Sequence changes in a nanobody designed against an Aliivibrio DUF559 domain-containing protein

The starting design was a 116-residue nanobody (VHH), modelled against the C-terminal helix and a neighbouring strand of a DUF559 domain-containing protein from Aliivibrio. All structures and effects on binding were computed estimates, not measurements.

Target sequence: MTLIYNKSKHKTLRQKLRSEVPTAERVLWNKLRRNQLNVKFRRQYGIGRYVCDFYNAEYKLVIELDGDSHFTPEAENYDAIRNEYMRNLGMSVLRFTNQDIMNNINGVIEFILIHIDQLKSE

Starting design: QLQLVESGGGLVQAGGSLRLSCTASGSVEYMGWFRQGPGKEREFVAYINVDNGRTYYADSVKGRFTISRDNAKNTLYLQMNSLKSEDTAVYYCAAYDKWSGTGFVWGKGTRVTVSS

Modelled complex:
């Protein structure tokens, strides 16, 4: 499934347009892709009924980016239900805001590496 | 809403020491320090896992800086020894609580200036 998303010509053109106006998701993916952190991440990965922004299977690590449209109580309740579902499957969930990514990407990467190190010890 | 208050910054001569403090208003899972020097991006300094006490340090500060925590006071410390001019920065306390779902929480920062 992931390979289908990555090999389309129309997907490549869309990736070019995104790189001219990068989103937080694209900024983080550029740091995670190609095993750069010595762990493999997949993006837009399905777990049960949900699609996760980024996923590492080795450590069951889910990374979620907080979109600007998720400030209502309904969105917060949905996120809480989603997070509990992931935790019940044994997933570890990290959530970052767009500002975390855009203003502190190097710190986010260091935190992800620290969190993975903790998961190795468990 | 979680809030972080830093203190302890100031002017110090190279080779000197400072101790920074950061008090959190609520429960956190990870606490740490970042810093931002003039014209530079914010960079990691040190972290502590509140639950198990494991510490992590940037290579540039290993052996000189020590992170510690007083769990009863919900207070994080950074002992900075053998300070160098390169350590001049605004130091930010940061916390992360995966249960709150809010991402990183940042303090306002405390300025450290290391003079020659």
């Amino acid at each position: 499934m992931t390979l289908i998303y990555n090999k389309s010509k129309h997907k490549t053109l869309r990736q070019k347009l995104r790189s001219e106006v990068p989103t937080a998701e694209r900024v983080l993916w550029n740091k995670l892709r190609r095993n750069q952190l010595n762990v493999k991440f997949r993006r837009q990965y399905g777990i049960g009924r949900y699609v996760c922004d980024f996923y590492n299977a080795e450590y069951k690590l889910v990374i979620e980016l907080d979109g600007d449209s998720h400030f209502t109580p309904e969105a917060e309740n949905y996120d809480a239900i989603r997070n509990e579902y992931m935790r019940n499957l044994g997933m570890s969930v990290l959530r970052f805001t767009n500002q975390d990514i855009m203003n502190n990407i190097n710190g986010v990467i260091e935190f992800i590496l620290i969190h993975i190190d903790q998961l190795k010890s468990e | 809403q979680l809030q972080l208050v830093e203190s302890g910054g100031g002017l110090v001569q190279a080779g000197g020491s400072l101790r920074l403090s950061c008090t959190a208003s609520g429960s956190v899972e990870y606490m740490g320090w970042f810093r931002q020097g003039p014209g530079k991006e914010r960079e990691f300094v040190a972290y502590i896992n509140v639950d198990n006490g494991r510490t992590y340090y940037a290579d540039s500060v290993k052996g000189r800086f020590t992170i510690s925590r007083d769990n009863a006071k919900n207070t994080l410390y950074l002992q900075m020894n053998s300070l160098k001019s390169e350590d001049t920065a605004v130091y930010y306390c940061a916390a992360y609580d995966k249960w709150s779902g809010t991402g990183f929480v940042w303090g306002k920062g405390t300025r450290v200036t290391v003079s020659s």

Numbering runs sequentially along each chain and follows no antibody scheme. Binder Tyr30, Phe44, Tyr47 and Tyr56 covered the helix around target Phe111 and Ile114. Further along, binder Asn49, Asn52 and Tyr56 hydrogen-bonded to target Gln118, and binder Arg54 formed a salt bridge with target Asp117. In CDR3, binder Tyr96 and Phe104 spanned the strand and helix, while Trp99 lay against target Arg87. All changes below were made in the binder.

1. The candidate with Y56I, Y96F and G103I was predicted to fall far short of the starting design, and could not be placed reliably. Tyr56 had hydrogen-bonded to target Asp117 and Gln118, and Tyr96 to the backbone of target Arg95. Removing both hydroxyls may have mattered, as may adding bulk at Gly103, but the effects could not be separated.

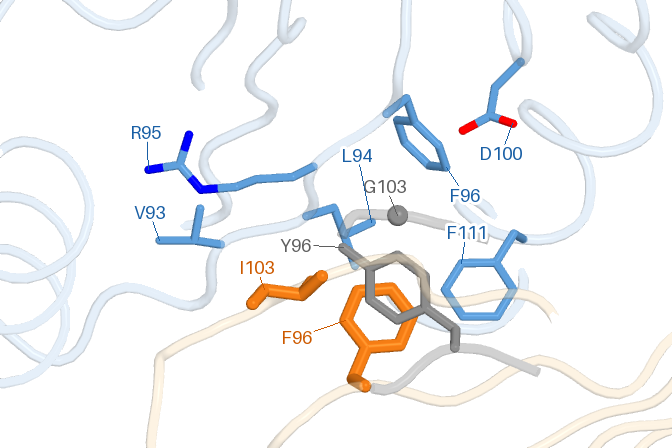
Y96F and G103I (old side chains gray, new orange) near target Leu94, Arg95, Asp100 and Phe111 (blue). Dashes in these pictures mark polar contacts in a single prediction; the text follows the consensus of the predictions, so the two can differ.

2. The N49V candidate looked like an improvement in predicted binding and became the best design so far. Asparagine had hydrogen-bonded to target Gln118, whereas valine packed against it. An exposed hydrogen bond competes with water, so a compact nonpolar contact may have been worth more here.

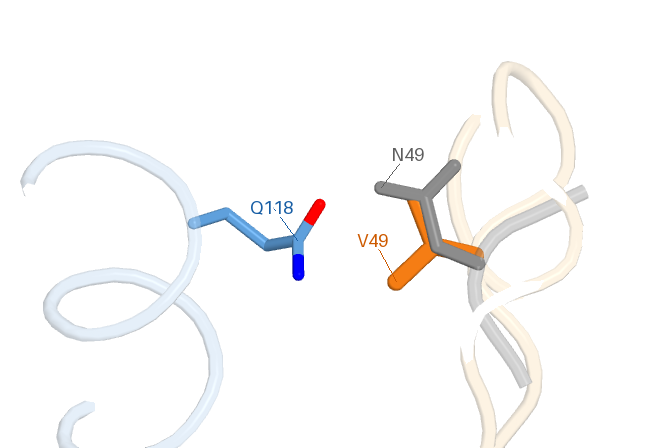
N49V beside target Gln118.

3. The change K98L was computed to stabilize binding and was carried forward. Lysine had only grazed target Val93; leucine rested against target His115 and made a backbone hydrogen bond to target Arg87. Replacing a flexible, little-used charge with these contacts apparently outweighed losing the backbone hydrogen bond between binder Phe104 and target Asp100.

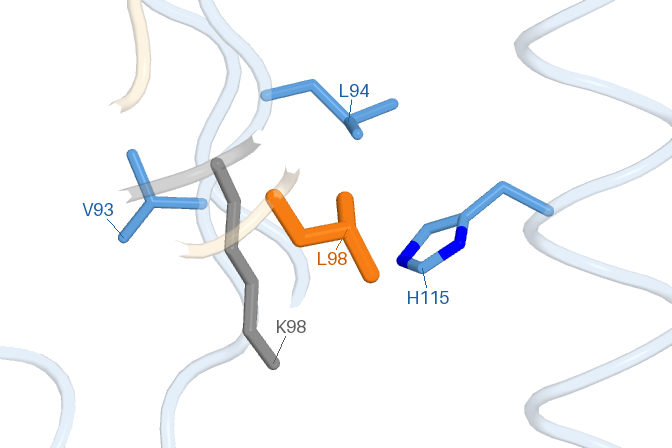
K98L near target Val93, Leu94 and His115.

4. For S100P, predicted affinity was essentially flat, and the change was not kept. Serine had scarcely reached target Asn83, while proline made a backbone hydrogen bond to it. Neither that bond nor the stiffer residue brought a discernible benefit.

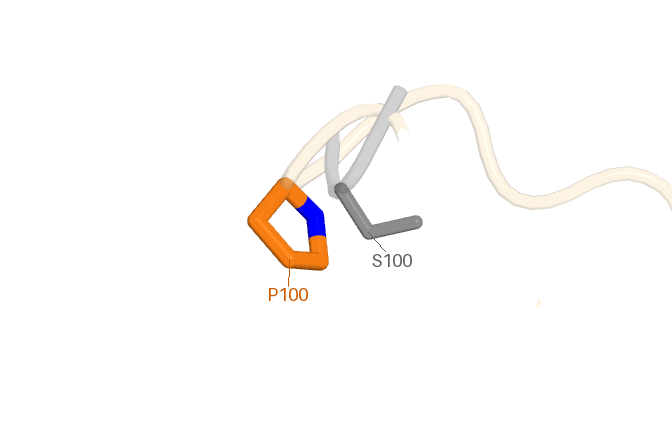
S100P, with no target residue close enough to be drawn.

5. The G101N change left predicted affinity about where it was and was set aside. Glycine had made only marginal contact. Asparagine hydrogen-bonded to the backbone of target Val93 and Arg95 and lay against Val93 and Leu94; the contacts did not explain why this yielded no gain.

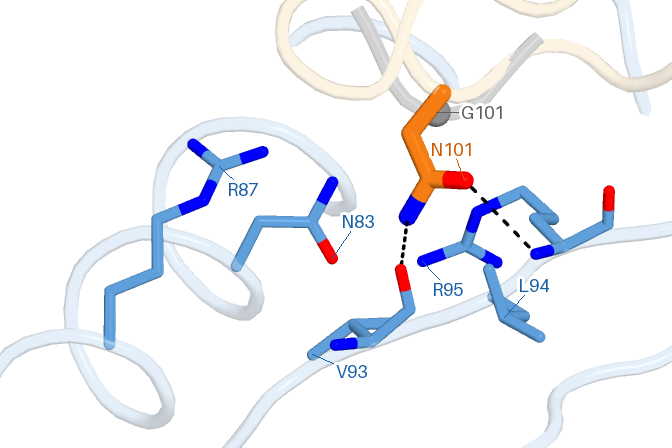
G101N near target Val93, Leu94 and Arg95.

6. Bearing V49T, Y96M and F104N, the binder was expected to bind far less strongly than the best design so far, and its position became uncertain. Tyr96 and Phe104 had both leaned on target Phe96 and Phe111. Losing both binder rings was a plausible cause, although threonine opposite target Gln118 could have contributed.

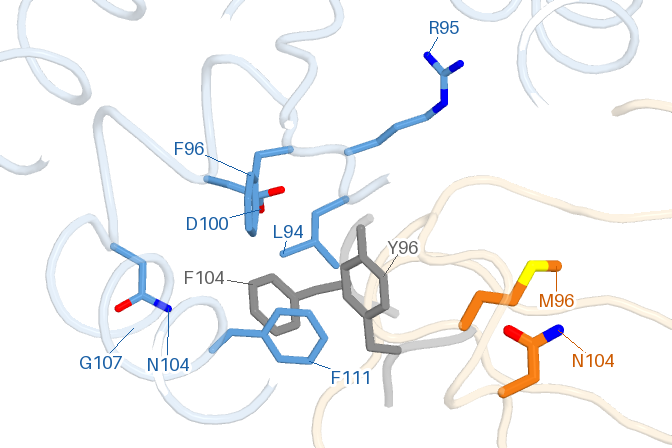
Y96M and F104N near target Leu94, Phe96 and Phe111.

7. The binder with Y96R underperformed the best design so far by a wide predicted margin. Arginine kept the hydrogen bond to the target Arg95 backbone and the packing on target Phe96 and Phe111, but lost target Leu94. Binder Leu98 also lost its backbone bond to target Arg87. This single change suggested that the largely nonpolar site suited an aromatic ring much better than a flexible, charged chain.

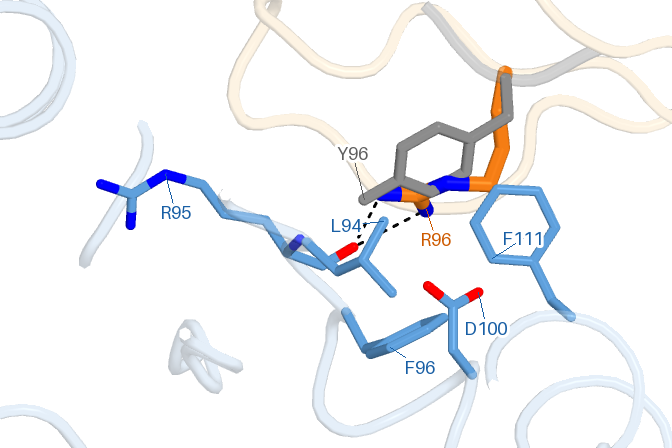
Y96R among target Leu94, Arg95, Phe96 and Phe111.

8. The candidate with V49S, L98N and G101D looked like a large step backward in predicted binding. Ser49 hydrogen-bonded to target Gln118, and Asp101 gained a hydrogen bond to target Asn83 and a salt bridge with Arg87. However, binder positions 98 and 30 both stopped packing against target His115, and position 98 lost its backbone bond to Arg87. The new polar contacts seemingly could not compensate.

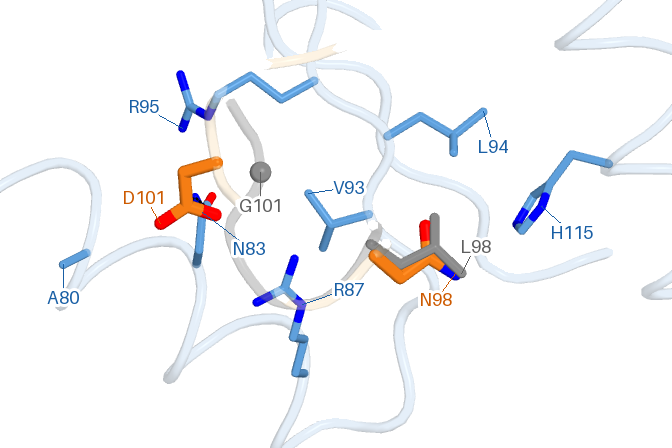
L98N and G101D near target Asn83, Arg87 and His115.

9. The change V49H was computed to be roughly neutral for binding, so valine stayed. Histidine packed against target Gln118 as valine had, suggesting that the contact mattered more than the exact shape supplying it.

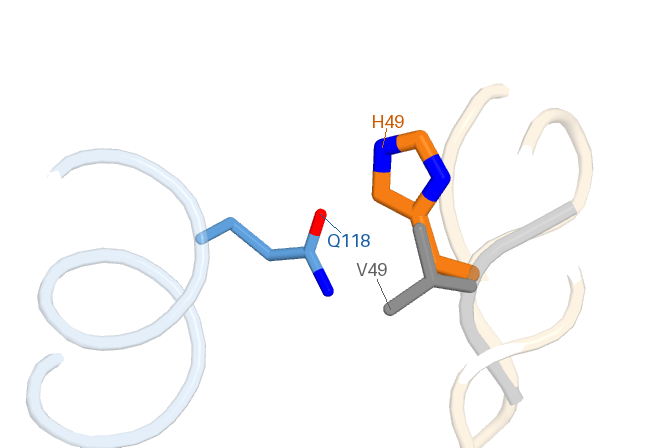
V49H beside target Gln118.

10. For G103K, predicted affinity stayed about level, and glycine was retained. Glycine had brushed target Arg95 and Asp100, and lysine brushed only Arg95, forming no salt bridge with the aspartate.

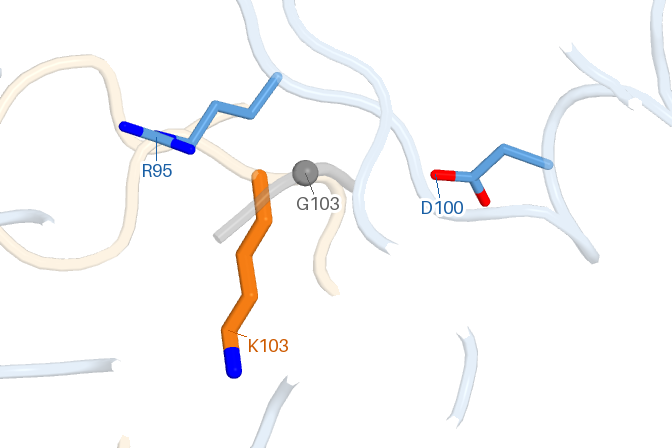
G103K near target Arg95 and Asp100.

11. The W99S change largely spared predicted affinity but was not adopted. Tryptophan had lain against target Arg87 and made a backbone hydrogen bond to it, whereas serine held no persistent contact. The large ring therefore appeared dispensable.

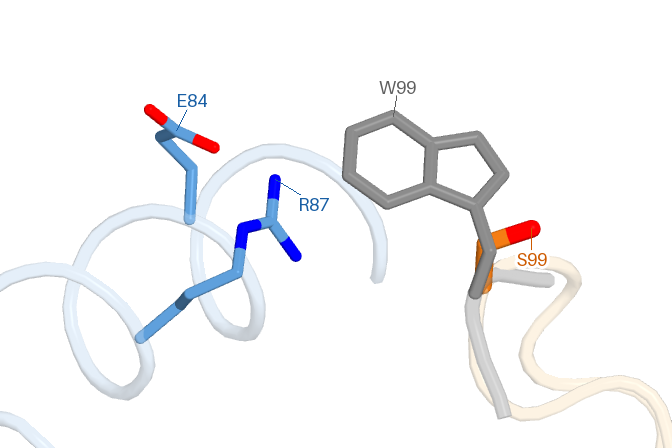
W99S near target Glu84 and Arg87.

12. Bearing Y30E, S100D and F104I, the binder was predicted to bind much more weakly, with no dependable placement. Tyr30 had contacted target Phe111, Ile114, His115 and Gln118, and Phe104 had met target Phe96 and Phe111, while Ser100 was peripheral. Removing the rings and bringing charge to a nonpolar face probably hurt, though no change was isolated.

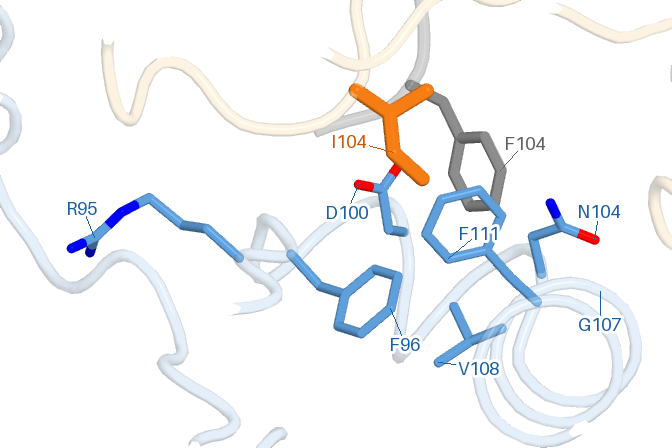
F104I near target Phe96, Val108 and Phe111.

13. The binder with R54K was predicted roughly to match the best design so far, which it did not replace. Lysine preserved the salt bridge with target Asp117 but lacked arginine's hydrogen bond to target Ser121, implying that this bond added little.

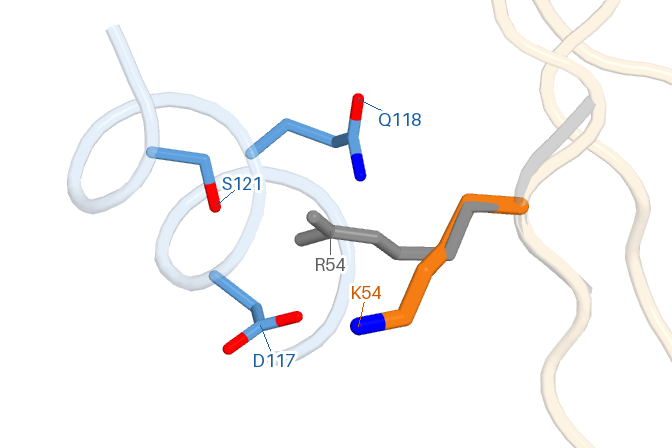
R54K near target Asp117, Gln118 and Ser121.

14. The candidate with R54N, Y96V and L98R looked like a major setback in predicted binding and gave no trustworthy binding arrangement. The changes removed the charge paired with target Asp117, shrank the side chain against target Leu94, Phe96 and Phe111, and replaced the leucine on target His115 with a cation. Any of these could have contributed.

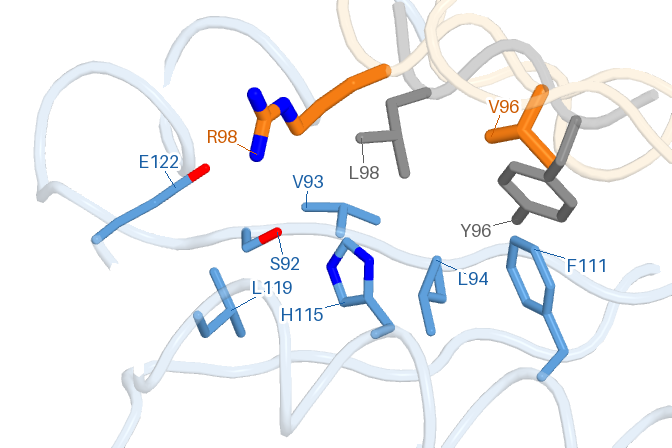
Y96V and L98R near target Leu94, Phe111 and His115.

15. The change G101R was computed to make little difference to binding and was not retained. Unlike glycine, arginine reached target Asp79 for a salt bridge and hydrogen-bonded to the backbone of target His70. It also approached target Arg95, whose like charge may have offset those gains.

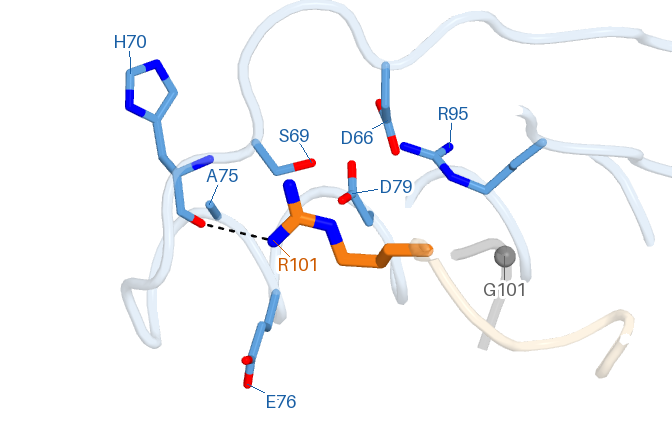
G101R near target His70, Asp79 and Arg95, with the old binder laid onto the new pose.

16. For Y47R, S100Q and G101Y together, predicted affinity was sharply down. Arg47 still met target Phe111 and Ile114, and Tyr101 added packing against target Asn83, Val93 and Arg95, while Gln100 found no stable partner. Among the losses, binder Phe44 no longer packed against target Ile114, nor binder Tyr56 against target Asp117. The fit along the helix may have loosened, but no single change could be blamed.

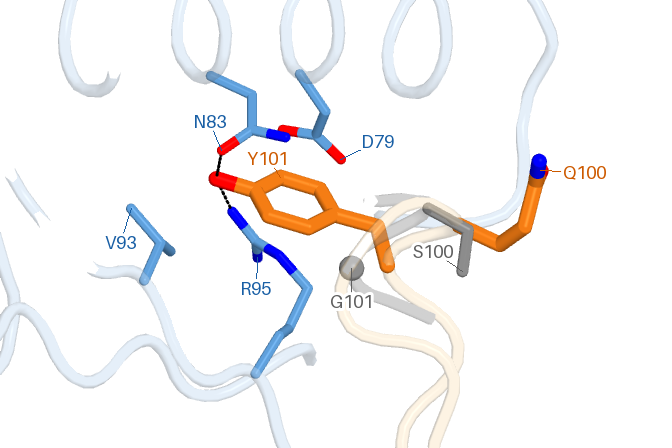
G101Y and S100Q near target Asn83, Val93 and Arg95.

17. The binder with Y47D, R54G and Y56N was predicted to trail the best design so far badly, and its location on the target was unresolved. Both tyrosines had covered target Ile114, and Arg54 and Tyr56 had engaged target Asp117. The shorter replacements probably gave up nonpolar cover and charge pairing together.

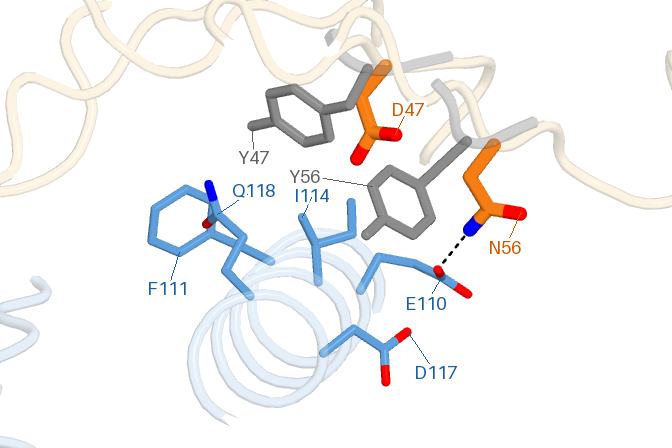
Y56N and Y47D near target Phe111, Ile114 and Asp117.

18. The candidate with R54K, W99I and T102N looked like an advance in predicted binding, and all three changes were carried forward. Lys54 kept the salt bridge with target Asp117, and Ile99 kept the backbone bond to target Arg87 without tryptophan's packing. Thr102 had skimmed target Thr97, whereas Asn102 made no lasting contact. The contacts did not explain the gain, and R54K alone had been neutral.

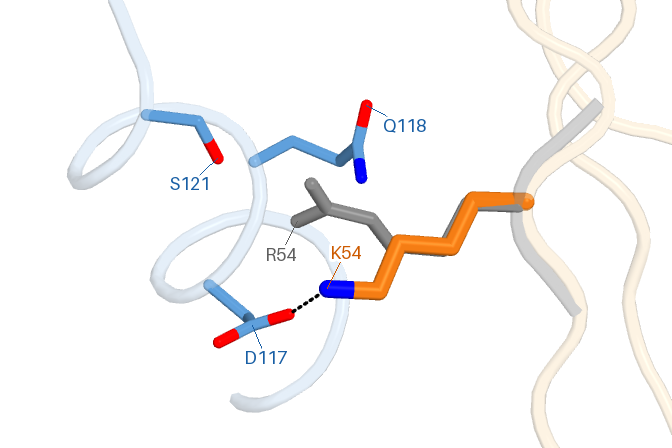
R54K beside target Asp117, Gln118 and Ser121.

19. The changes Y30F, Y96R and L98Y severely compromised predicted affinity relative to the best design so far. Phe30 lost tyrosine's hydrogen bond to target His115 and hardly touched the helix, and Tyr98 no longer packed against His115. Arg96 left the nonpolar site and sat near the like charge of target Arg87. Y96R had been strongly unfavorable alone, making it a likely contributor.

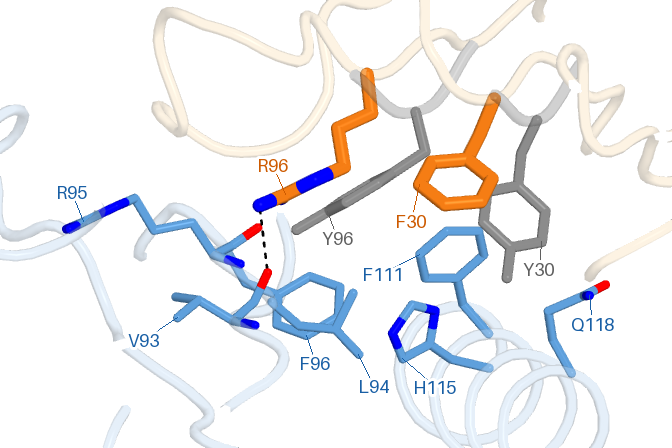
Y96R and Y30F near target Leu94, Phe96, Phe111 and His115.

The best design overall was candidate 18, which carried N49V, R54K, K98L, W99I and T102N and was predicted to bind far better than the starting design.

Final design: QLQLVESGGGLVQAGGSLRLSCTASGSVEYMGWFRQGPGKEREFVAYIVVDNGKTYYADSVKGRFTISRDNAKNTLYLQMNSLKSEDTAVYYCAAYDLISGNGFVWGKGTRVTVSS

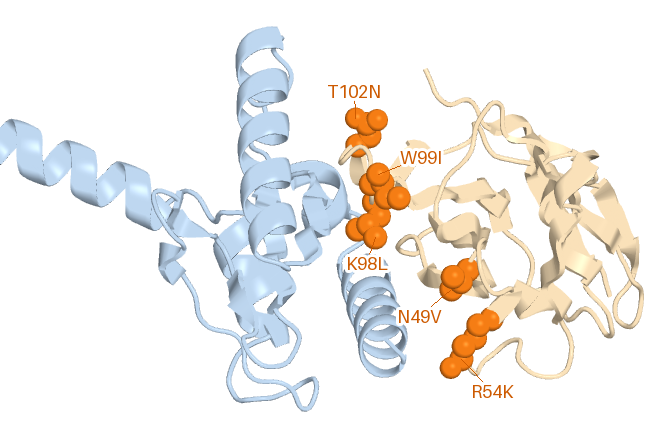
The final complex, with the target pale blue, the binder pale orange and the side chains that differ from the start as orange spheres.

The predictions favored aromatic cover over target Leu94, Phe96, Phe111 and Ile114, supplied by binder Tyr30, Phe44, Tyr47, Tyr56, Tyr96 and Phe104. The evidence was most direct for Tyr96; Phe44 was never varied, and the others changed only in combinations. Around this core, the predictions favored a packing residue such as valine at binder position 49 against target Gln118, and leucine at 98 against target His115. Either lysine or arginine at binder position 54 served to pair with target Asp117.

Binder positions 99, 100, 101 and 103 tolerated single changes, but extra contacts there brought no predicted gain, and Ile99 and Asn102 were favored as a set with Lys54. The predictions argued most strongly against replacing the central aromatic residues with charged or smaller side chains, and against trading nonpolar packing along the helix for polar contacts at the rim.